Designing a minibinder against 5-oxoprolinase subunit PxpA

The target was 5-oxoprolinase subunit PxpA from Flavobacteriales.

Target sequence: MNKNTKIDFNCDLGEGLDNEHLLMPYLSSCNIACGAHAGSVEVIDKVIELALSHGVKIGVHPSYPDKENFGRVVLEMTDVELHESLKDQLQLFKERAAMQDATIHHVKPHGALYNLIAVDEEKAVIVSKAVKAIFDDVKLYVPFNSKIEKVARDQGIEIIYEAFADRNYNDDLTLVSRSEPDATITDKEQVVTHVKRMFEESKVKTIQDNERDIKAETFCLHGDNEKAIEILKTLHQEFL

Starting binder sequence: MEKELYKALMDTMDKYKAEWAKIDSKKEEGNVIEYTYYAYFGNGKKEFTIILTLENGEYTVEVKE

Structure prediction before any mutation:
């Protein structure tokens, strides 16, 4: 792997929190909702413009087309229906970006879609085919040791490993359940240590107090975290 | 019917603080429709069934865990 890879911090934007302007100065990249689980053409245009003004890399954030459940539920769709929905979402975003001469850096699926393709090879193929159908040269953000990692590479899509800066991990590299008190890391110094271990040493210290191998080049923060801006500023200072 | 289903689904996911969910099965018998889901959280998952019963043009909803 490329050991000289620059660290990247990303956040999901255009999802209705109205905090994009506060986060954007400290981000490396962003994942912009494309109207299926959240957002609209108007929101897409505004967030692209803001990302351009701050030099932030622009990614598209496609989902199951389900605003009611915020894209967190795997819908009963045929493979053809899912494929066409994703192509429509990606095509719409591509057109909006082109109107502002914006380069699209990556794709990061949202919610249930992100989680499903990590474990379901057939759905990973559908997503990868939709990406290839719309984009010639984009990256895909994927979790390390996932089905989508292998499928995307086999289809010639460049992947970027993603980890979560503000979440604890289990020994099997799943995230600690949000029902547990230590699911989220809120102390900025602990977040820095967590990220540094994953990025520089390719290890994560799990909640069971073990070390596991991980690869991570981009690190997601949750924008709805009350401390997200403070944590992101600290990460920016420490790593950028 | 979708309104009743989605509300029960989201309420149940919030109860478990689930990251995501996936339908396992759907069964229809007469005026009763059963949707079975897995809710995923951390390294765990939990099965639940949403039961919709149609009577007099209205759906009643029951969640079975």
């Amino acid at each position: 792997m490329n050991k000289n890879t620059k660290i990247d911090f990303n956040c999901d934007l255009g999802e209705g929190l109205d905090n994009e302007h506060l986060l954007m100065p400290y981000l490396s990249s962003c994942n912009i909702a494309c109207g299926a689980h959240a957002g609209s053409v108007e929101v897409i245009d505004k967030v692209i413009e803001l990302a351009l003004s701050h030099g932030v890399k622009i990614g598209v954030h496609p989902s199951y087309p389900d605003k009611e459940n915020f894209g967190r539920v795997v819908l009963e769709m045929t493979d053809v229906e899912l494929h066409e929905s994703l192509k429509d979402q990606l095509q719409l975003f591509k057109e909006r970006a082109a109107m502002q001469d914006a380069t699209i850096h990556h794709v990061k699926p949202h919610g249930a879609l992100y989680n499903l393709i990590a474990v379901d090879e057939e759905k990973a193929v559908i997503v990868s085919k939709a990406v290839k159908a719309i984009f010639d040269d984009v990256k895909l953000y994927v979790p390390f040791n996932s089905k989508i990692e292998k499928v995307a590479r086999d289809q010639g899509i460049e992947i970027i490993y993603e980890a979560f800066a503000d979440r604890n991990y289990n020994d099997d590299l799943t995230l600690v359940s949000r029902s547990e008190p230590d699911a989220t890391i809120t102390d900025k110094e602990q977040v820095v240590t967590h990220v540094k271990r994953m990025f520089e040493e390719s290890k994560v210290k799990t909640i069971q107090d073990n070390e596991r191998d991980i690869k991570a080049e981009t690190f997601c923060l949750h924008g709805d975290n009350e401390k997200a801006i403070e944590i992101l500023k600290t990460l920016h200072q420490e790593f950028l | 019917m979708e309104k009743e289903l989605y509300k029960a689904l989201m309420d149940t996911m919030d109860k478990y603080k689930a990251e995501w969910a996936k339908i396992d099965s759907k069964k229809e018998e007469g005026n009763v429709i059963e949707y079975t889901y897995y809710a995923y959280f951390g390294n765990g998952k939990k099965e639940f069934t949403i039961i919709l019963t149609l009577e007099n043009g209205e759906y009643t909803v029951e969640v079975k865990e």

Nobody measured binding here; all structures and outcomes came from a structure prediction model.

Step 1. In terms of predicted binding, p.Ala21Lys was a step backward from the current lead, at this point the starting design. Ala21, on the binder's first strand, had formed backbone-to-backbone hydrogen bonds with target Arg72 and Val74. The variant could not be placed reliably on the target. A long, positive side chain may have been hard to fit so near that arginine.

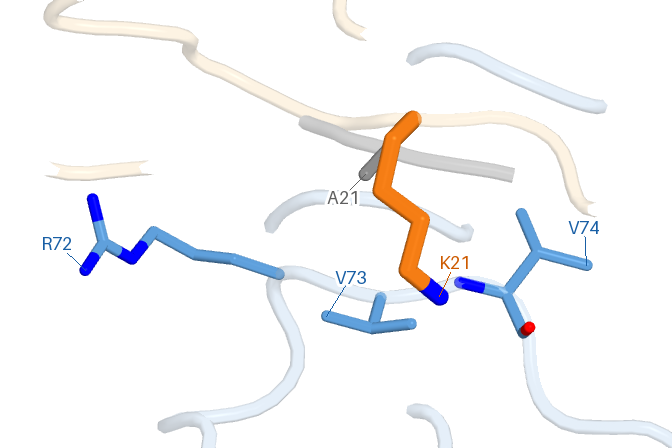
The p.Ala21Lys variant laid onto the earlier design's pose, with the old side chain gray, the new one orange and target Arg72, Val73 and Val74 blue. These views use one predicted model apiece and draw its polar contacts as dashes; a bond that most other predictions lack is treated as absent in the text.

Step 2. With p.Met13Gly in place, the binder was predicted to hold the target more loosely. Met13, in the binder's first helix, had rested against target Arg72, and with glycine the binding position became uncertain. Removing the side chain probably took away a nonpolar surface for the arginine's long stem, and may also have loosened the helix.

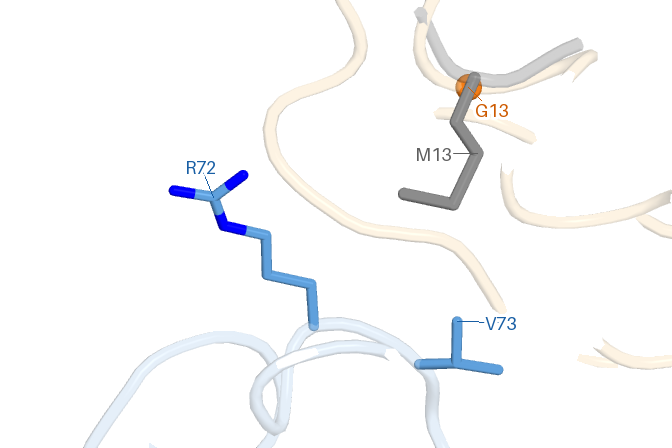
Close-up of p.Met13Gly with target Arg72 and Val73.

Step 3. The computed verdict on p.Gly42Thr was a setback. Binder Gly42 sat in a loop that skimmed target Asn170, Thr174, Leu175 and Ser177. Threonine left the model unsure how the proteins fitted together. Glycine takes little room and allows backbone angles that branched residues resist, and either property could have mattered here.

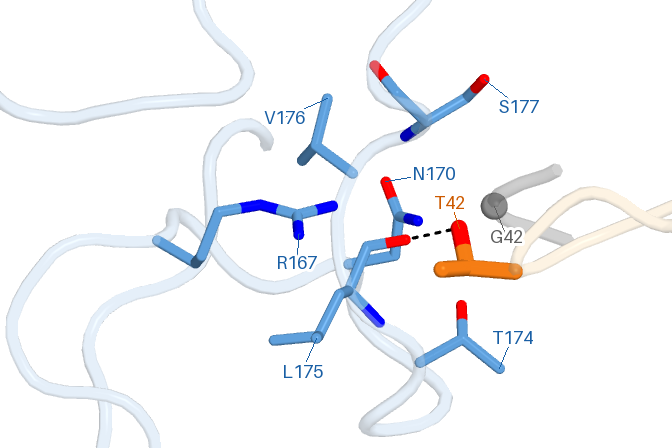
Close-up of p.Gly42Thr with target Arg167, Asn170 and Thr174 through Ser177.

Step 4. Going by the prediction, p.Leu9Ile appeared to boost binding greatly, and it became the current lead. Leu9, in the binder's first helix, had packed against target Val73, whereas isoleucine only grazed Val73 and Asn69. Lighter contact did not readily explain so large a gain. Possibly isoleucine, which branches closer to the backbone, let the helix settle better.

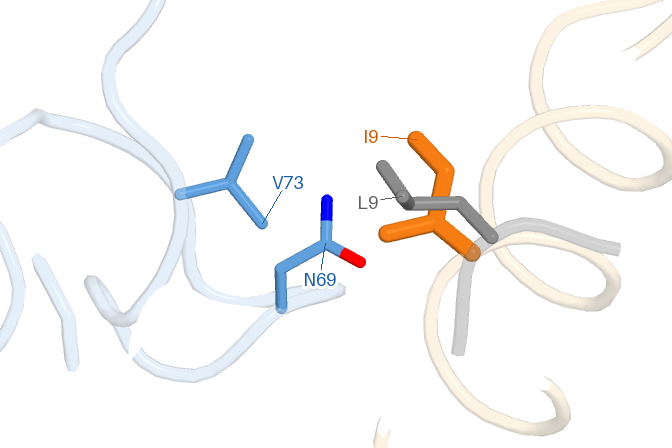
Close-up of p.Leu9Ile with target Asn69 and Val73.

Step 5. Once p.Met13Ile was introduced, the modelled interaction weakened sharply. Isoleucine still lay against target Arg72, but binder Tyr6 left target Glu68 for Val73 and Leu75 and hydrogen-bonded to the Glu76 backbone. Binder Tyr37 also lost its contact with Val73. Together with the glycine result, this suggested that position 13 needed methionine's flexible reach, and that being hydrophobic was not enough.

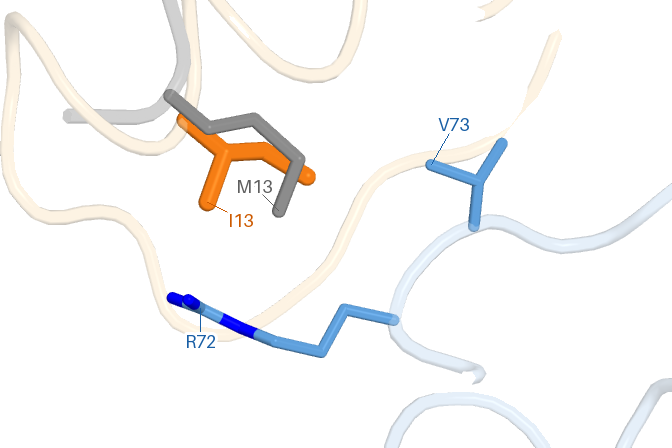
Close-up of p.Met13Ile with target Arg72 and Val73.

Step 6. The change p.Phe41Met, in the binder's second strand, had a neutral influence on predicted binding and was not kept. Both side chains only brushed target Ser177. The aromatic ring therefore seemed to offer nothing that a flexible, nonpolar chain could not supply.

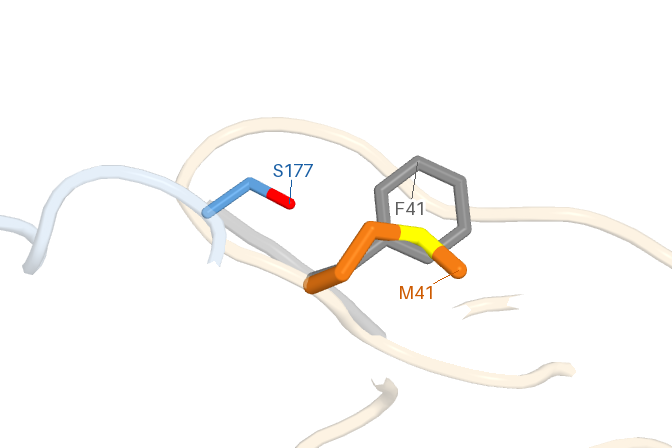
Close-up of p.Phe41Met with target Ser177.

Step 7. For computed binding, p.Tyr37Phe fell short of the current lead. Tyr37, on the binder's second strand, had leaned on target Val73, while phenylalanine made no lasting contact. Binder Tyr6 again moved from target Glu68 to Val73, and the backbone of binder Asn43 gained a hydrogen bond to target Thr174. The missing hydroxyl may have helped position the ring and its neighbors.

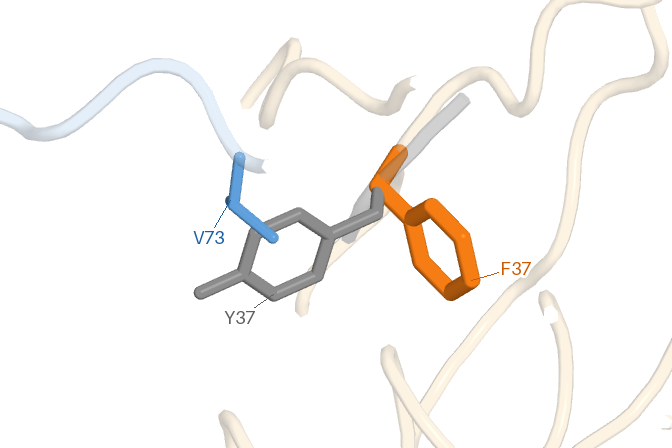
Close-up of p.Tyr37Phe with target Val73.

Step 8. Carrying p.Phe41Tyr, the binder was expected to bind far more loosely. Tyrosine made the same faint contact with target Ser177 as phenylalanine, so the contacts did not explain the drop. Since methionine had been tolerated, one possibility was that the added hydroxyl landed somewhere cramped or nonpolar.

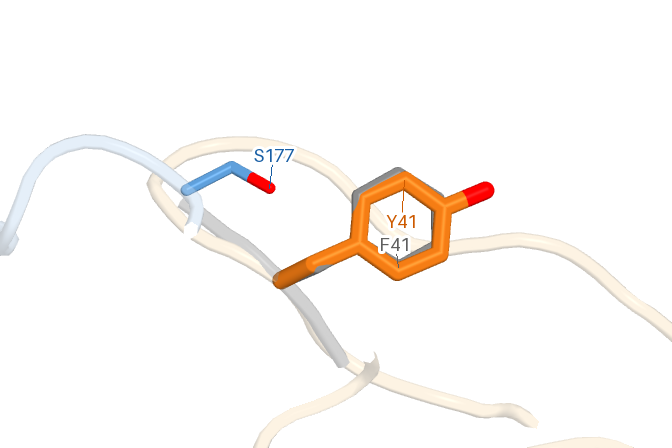
Close-up of p.Phe41Tyr with target Ser177.

Step 9. In the model, p.Lys22Ile amounted to a setback. This residue on the binder's first strand packed against target Val74 both before and after, leaving the cause unclear. Lysine can lay its carbon chain on a hydrophobic patch while its charged tip stays in water, which may have suited a site near target Asp120.

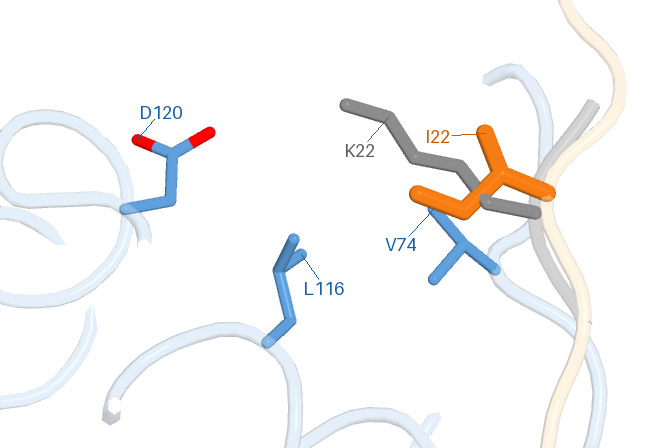
Close-up of p.Lys22Ile with target Val74, Leu116 and Asp120.

Step 10. According to the model, p.Tyr6Ala appeared to strengthen binding, and it joined Ile9 in the current lead. Alanine, in the binder's first helix, kept the contact with target Glu68 that tyrosine had made. The large ring, which had shifted in steps 5 and 7, was apparently unnecessary. A small, helix-friendly residue may have fitted more easily against this target loop.

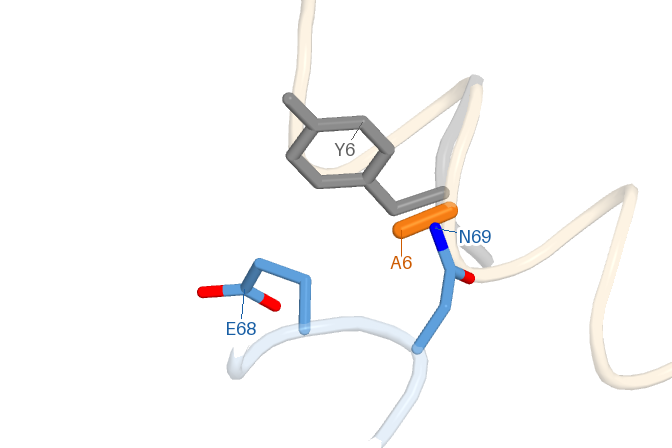
Close-up of p.Tyr6Ala with target Glu68 and Asn69.

Step 11. After p.Glu2Lys was introduced, the predicted interaction stayed essentially unaltered, and the current lead stood. Neither residue, near the start of the binder's first helix, made sustained contact with the target. That distance probably explained why even a charge reversal mattered so little.

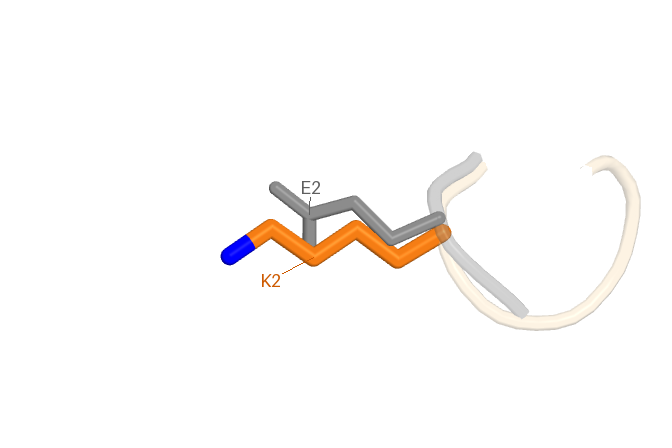
Close-up of p.Glu2Lys, with no target residue near enough to be drawn.

Step 12. The change p.Lys17Ser, in the loop after the binder's first helix, had no clear influence on modelled binding and was set aside. Serine sat against target Arg178 and Ser179 just as lysine had. Neither length nor positive charge seemed necessary for that contact.

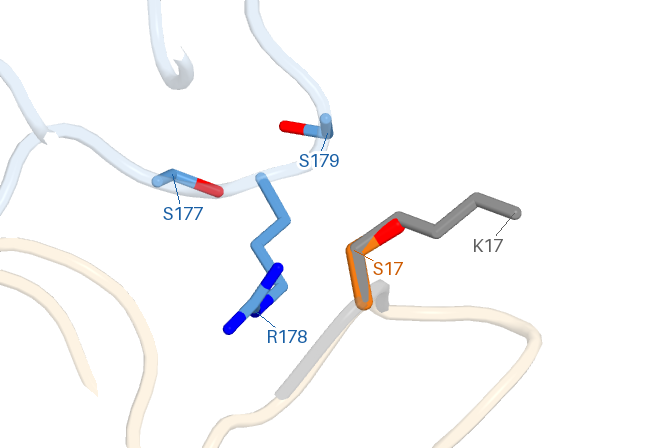
Close-up of p.Lys17Ser with target Ser177, Arg178 and Ser179.

Step 13. As far as predicted binding went, p.Lys17Met was neither a gain nor a loss, so Lys17 stayed. Methionine also met target Arg178 and Ser179. With charged, small polar and nonpolar residues all faring alike, this contact probably depended more on where the binder's loop lay than on its side chain.

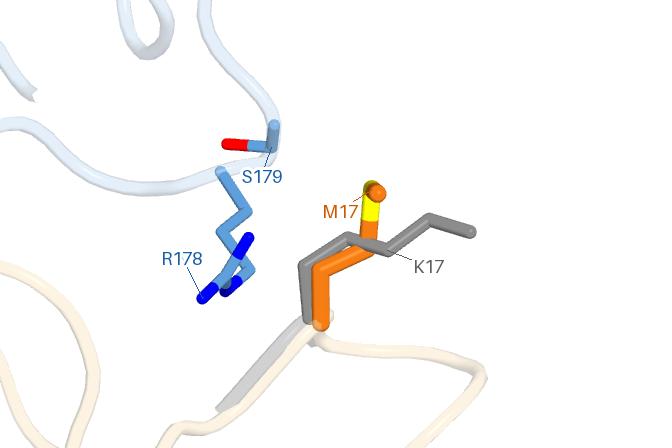
Close-up of p.Lys17Met with target Arg178 and Ser179.

Step 14. With p.Asn43Gln, the binder was computed to bind much as before, and the change was dropped. Asn43, in a binder loop, had only skirted target Asn170, Asp172 and Thr174. The longer glutamine packed against Asn170 and Asp172 and hydrogen-bonded to the latter. Exposed hydrogen bonds often just replace bonds to water, which could explain the lack of benefit.

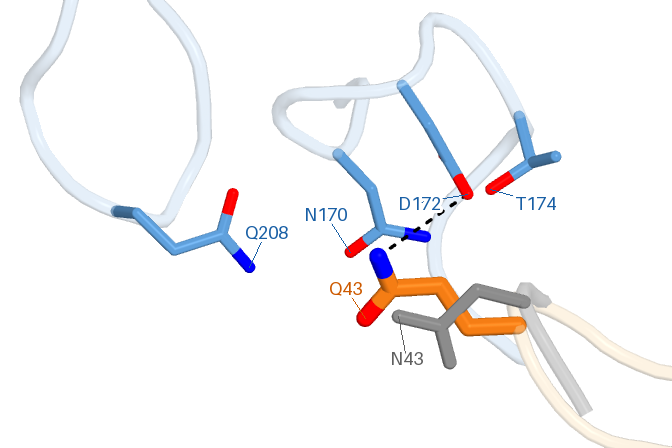
Close-up of p.Asn43Gln with target Asn170, Asp172, Thr174 and Gln208.

Step 15. The prediction for p.Met10Gly was an improvement, and it entered the current lead. Met10, in the binder's first helix, had pressed on target Asn69, which glycine hardly reached. However, the binder's Ala6 backbone now hydrogen-bonded to Asn69, its Ile9 packed against target Val73, and its Lys26 formed a salt bridge with target Glu76. Binder Ala18 lost a backbone hydrogen bond to target Arg72, and binder Tyr37 left Val73. Removing bulk probably let the helix sit closer, outweighing those losses and glycine's usual cost to a helix.

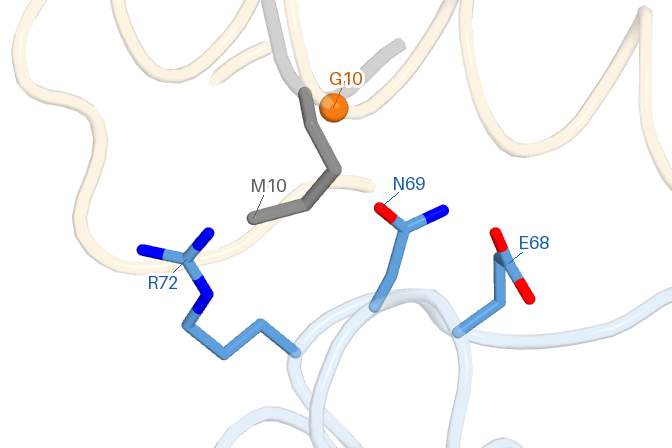
Close-up of p.Met10Gly with target Glu68, Asn69 and Arg72.

Step 16. By the model's account, p.Ile9Met appeared to compromise binding. Methionine still touched target Val73, but the binder's first strand gave up contacts: Lys22 with target Leu116, Ile23 with target Glu76, and the Lys26 salt bridge to Glu76. Isoleucine had now outdone both leucine and methionine, suggesting that its compact shape helped helix and strand meet the target together.

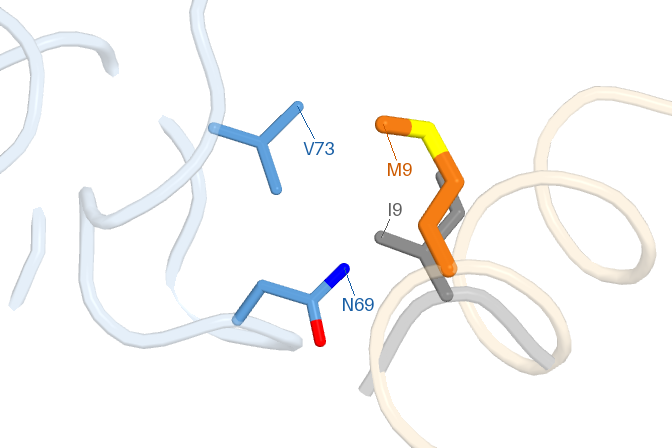
Close-up of p.Ile9Met with target Asn69 and Val73.

Step 17. When p.Phe41Met was introduced again, now alongside Ala6 and Gly10, the computed interaction remained about the same, and Phe41 was retained. Methionine, like phenylalanine, made only glancing contact with target Ser177. Binder Asn43 gained packing against target Thr174, with no evident benefit from this peripheral contact.

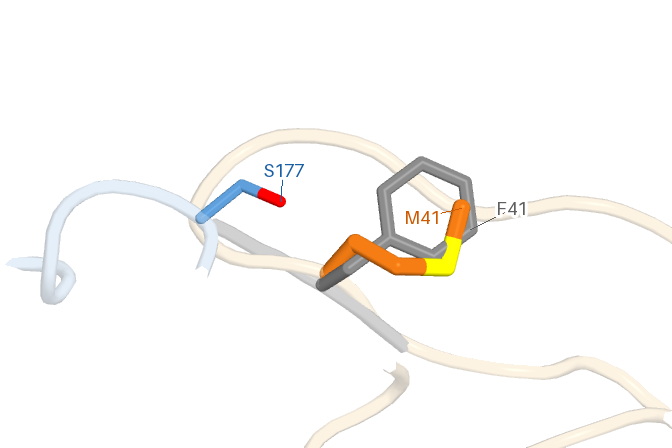
Close-up of p.Phe41Met with target Ser177.

Step 18. The change p.Ile50Val, in the binder's third strand, was neutral for predicted binding and was not carried forward. Neither residue had a persistent contact with the target. Both are branched and suit strands, so losing a methyl group probably disturbed little.

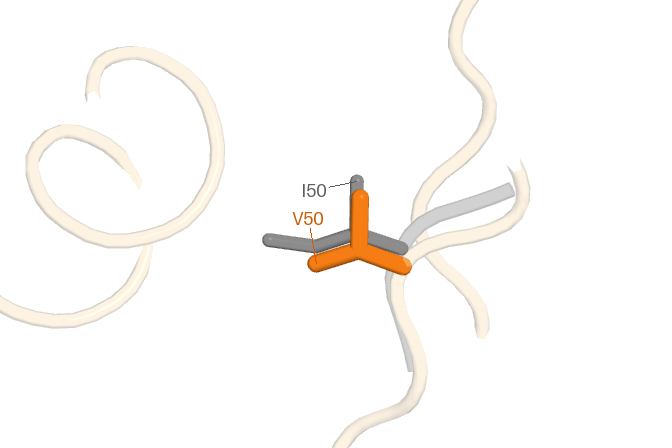
Close-up of p.Ile50Val, with no target residue within drawing range.

The best design overall was p.Tyr6Ala + p.Leu9Ile + p.Met10Gly. It was predicted to bind far better than the starting design, with a confidently modelled interface.

Final binder sequence: MEKELAKAIGDTMDKYKAEWAKIDSKKEEGNVIEYTYYAYFGNGKKEFTIILTLENGEYTVEVKE

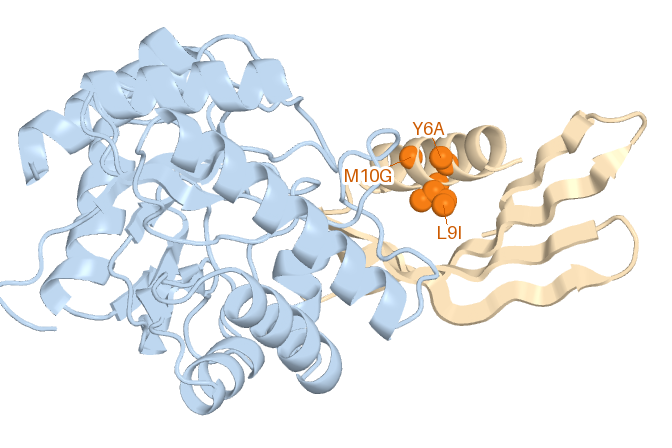
The final complex, with the target pale blue, the binder pale orange and the side chains that differ from the start as orange spheres.

For this target, the predictions favored a binder helix with little bulk facing the target's Glu68 and Asn69: alanine at position 6 and glycine at 10. The same helix did best with isoleucine at 9 against target Val73 and flexible methionine at 13 against target Arg72.

The binder's first strand carried much of the remaining interface. Small Ala21 paired its backbone with target Arg72 and Val74, and Lys22 lay on Val74 and Leu116. Acidic Glu19 formed salt bridges with target Arg167 and Arg178, while aromatic Trp20 packed against Val74, Ala112, Asn115 and Leu116. Binder Ile23 and positively charged Lys26 met target Glu76. Positions 19, 20, 23 and 26 were never varied, so their value was inferred from contacts alone.

The predictions argued against leucine or methionine at binder position 9, glycine or isoleucine at 13, lysine at 21, isoleucine at 22, phenylalanine at 37, threonine at 42 and, strongly, tyrosine at 41. The changes tried at 2, 17, 43 and 50 made little difference, as did methionine at 41. Overall, the model favored a close, uncrowded fit along the target's Glu68 to Glu76 loop over extra contacts at the edge.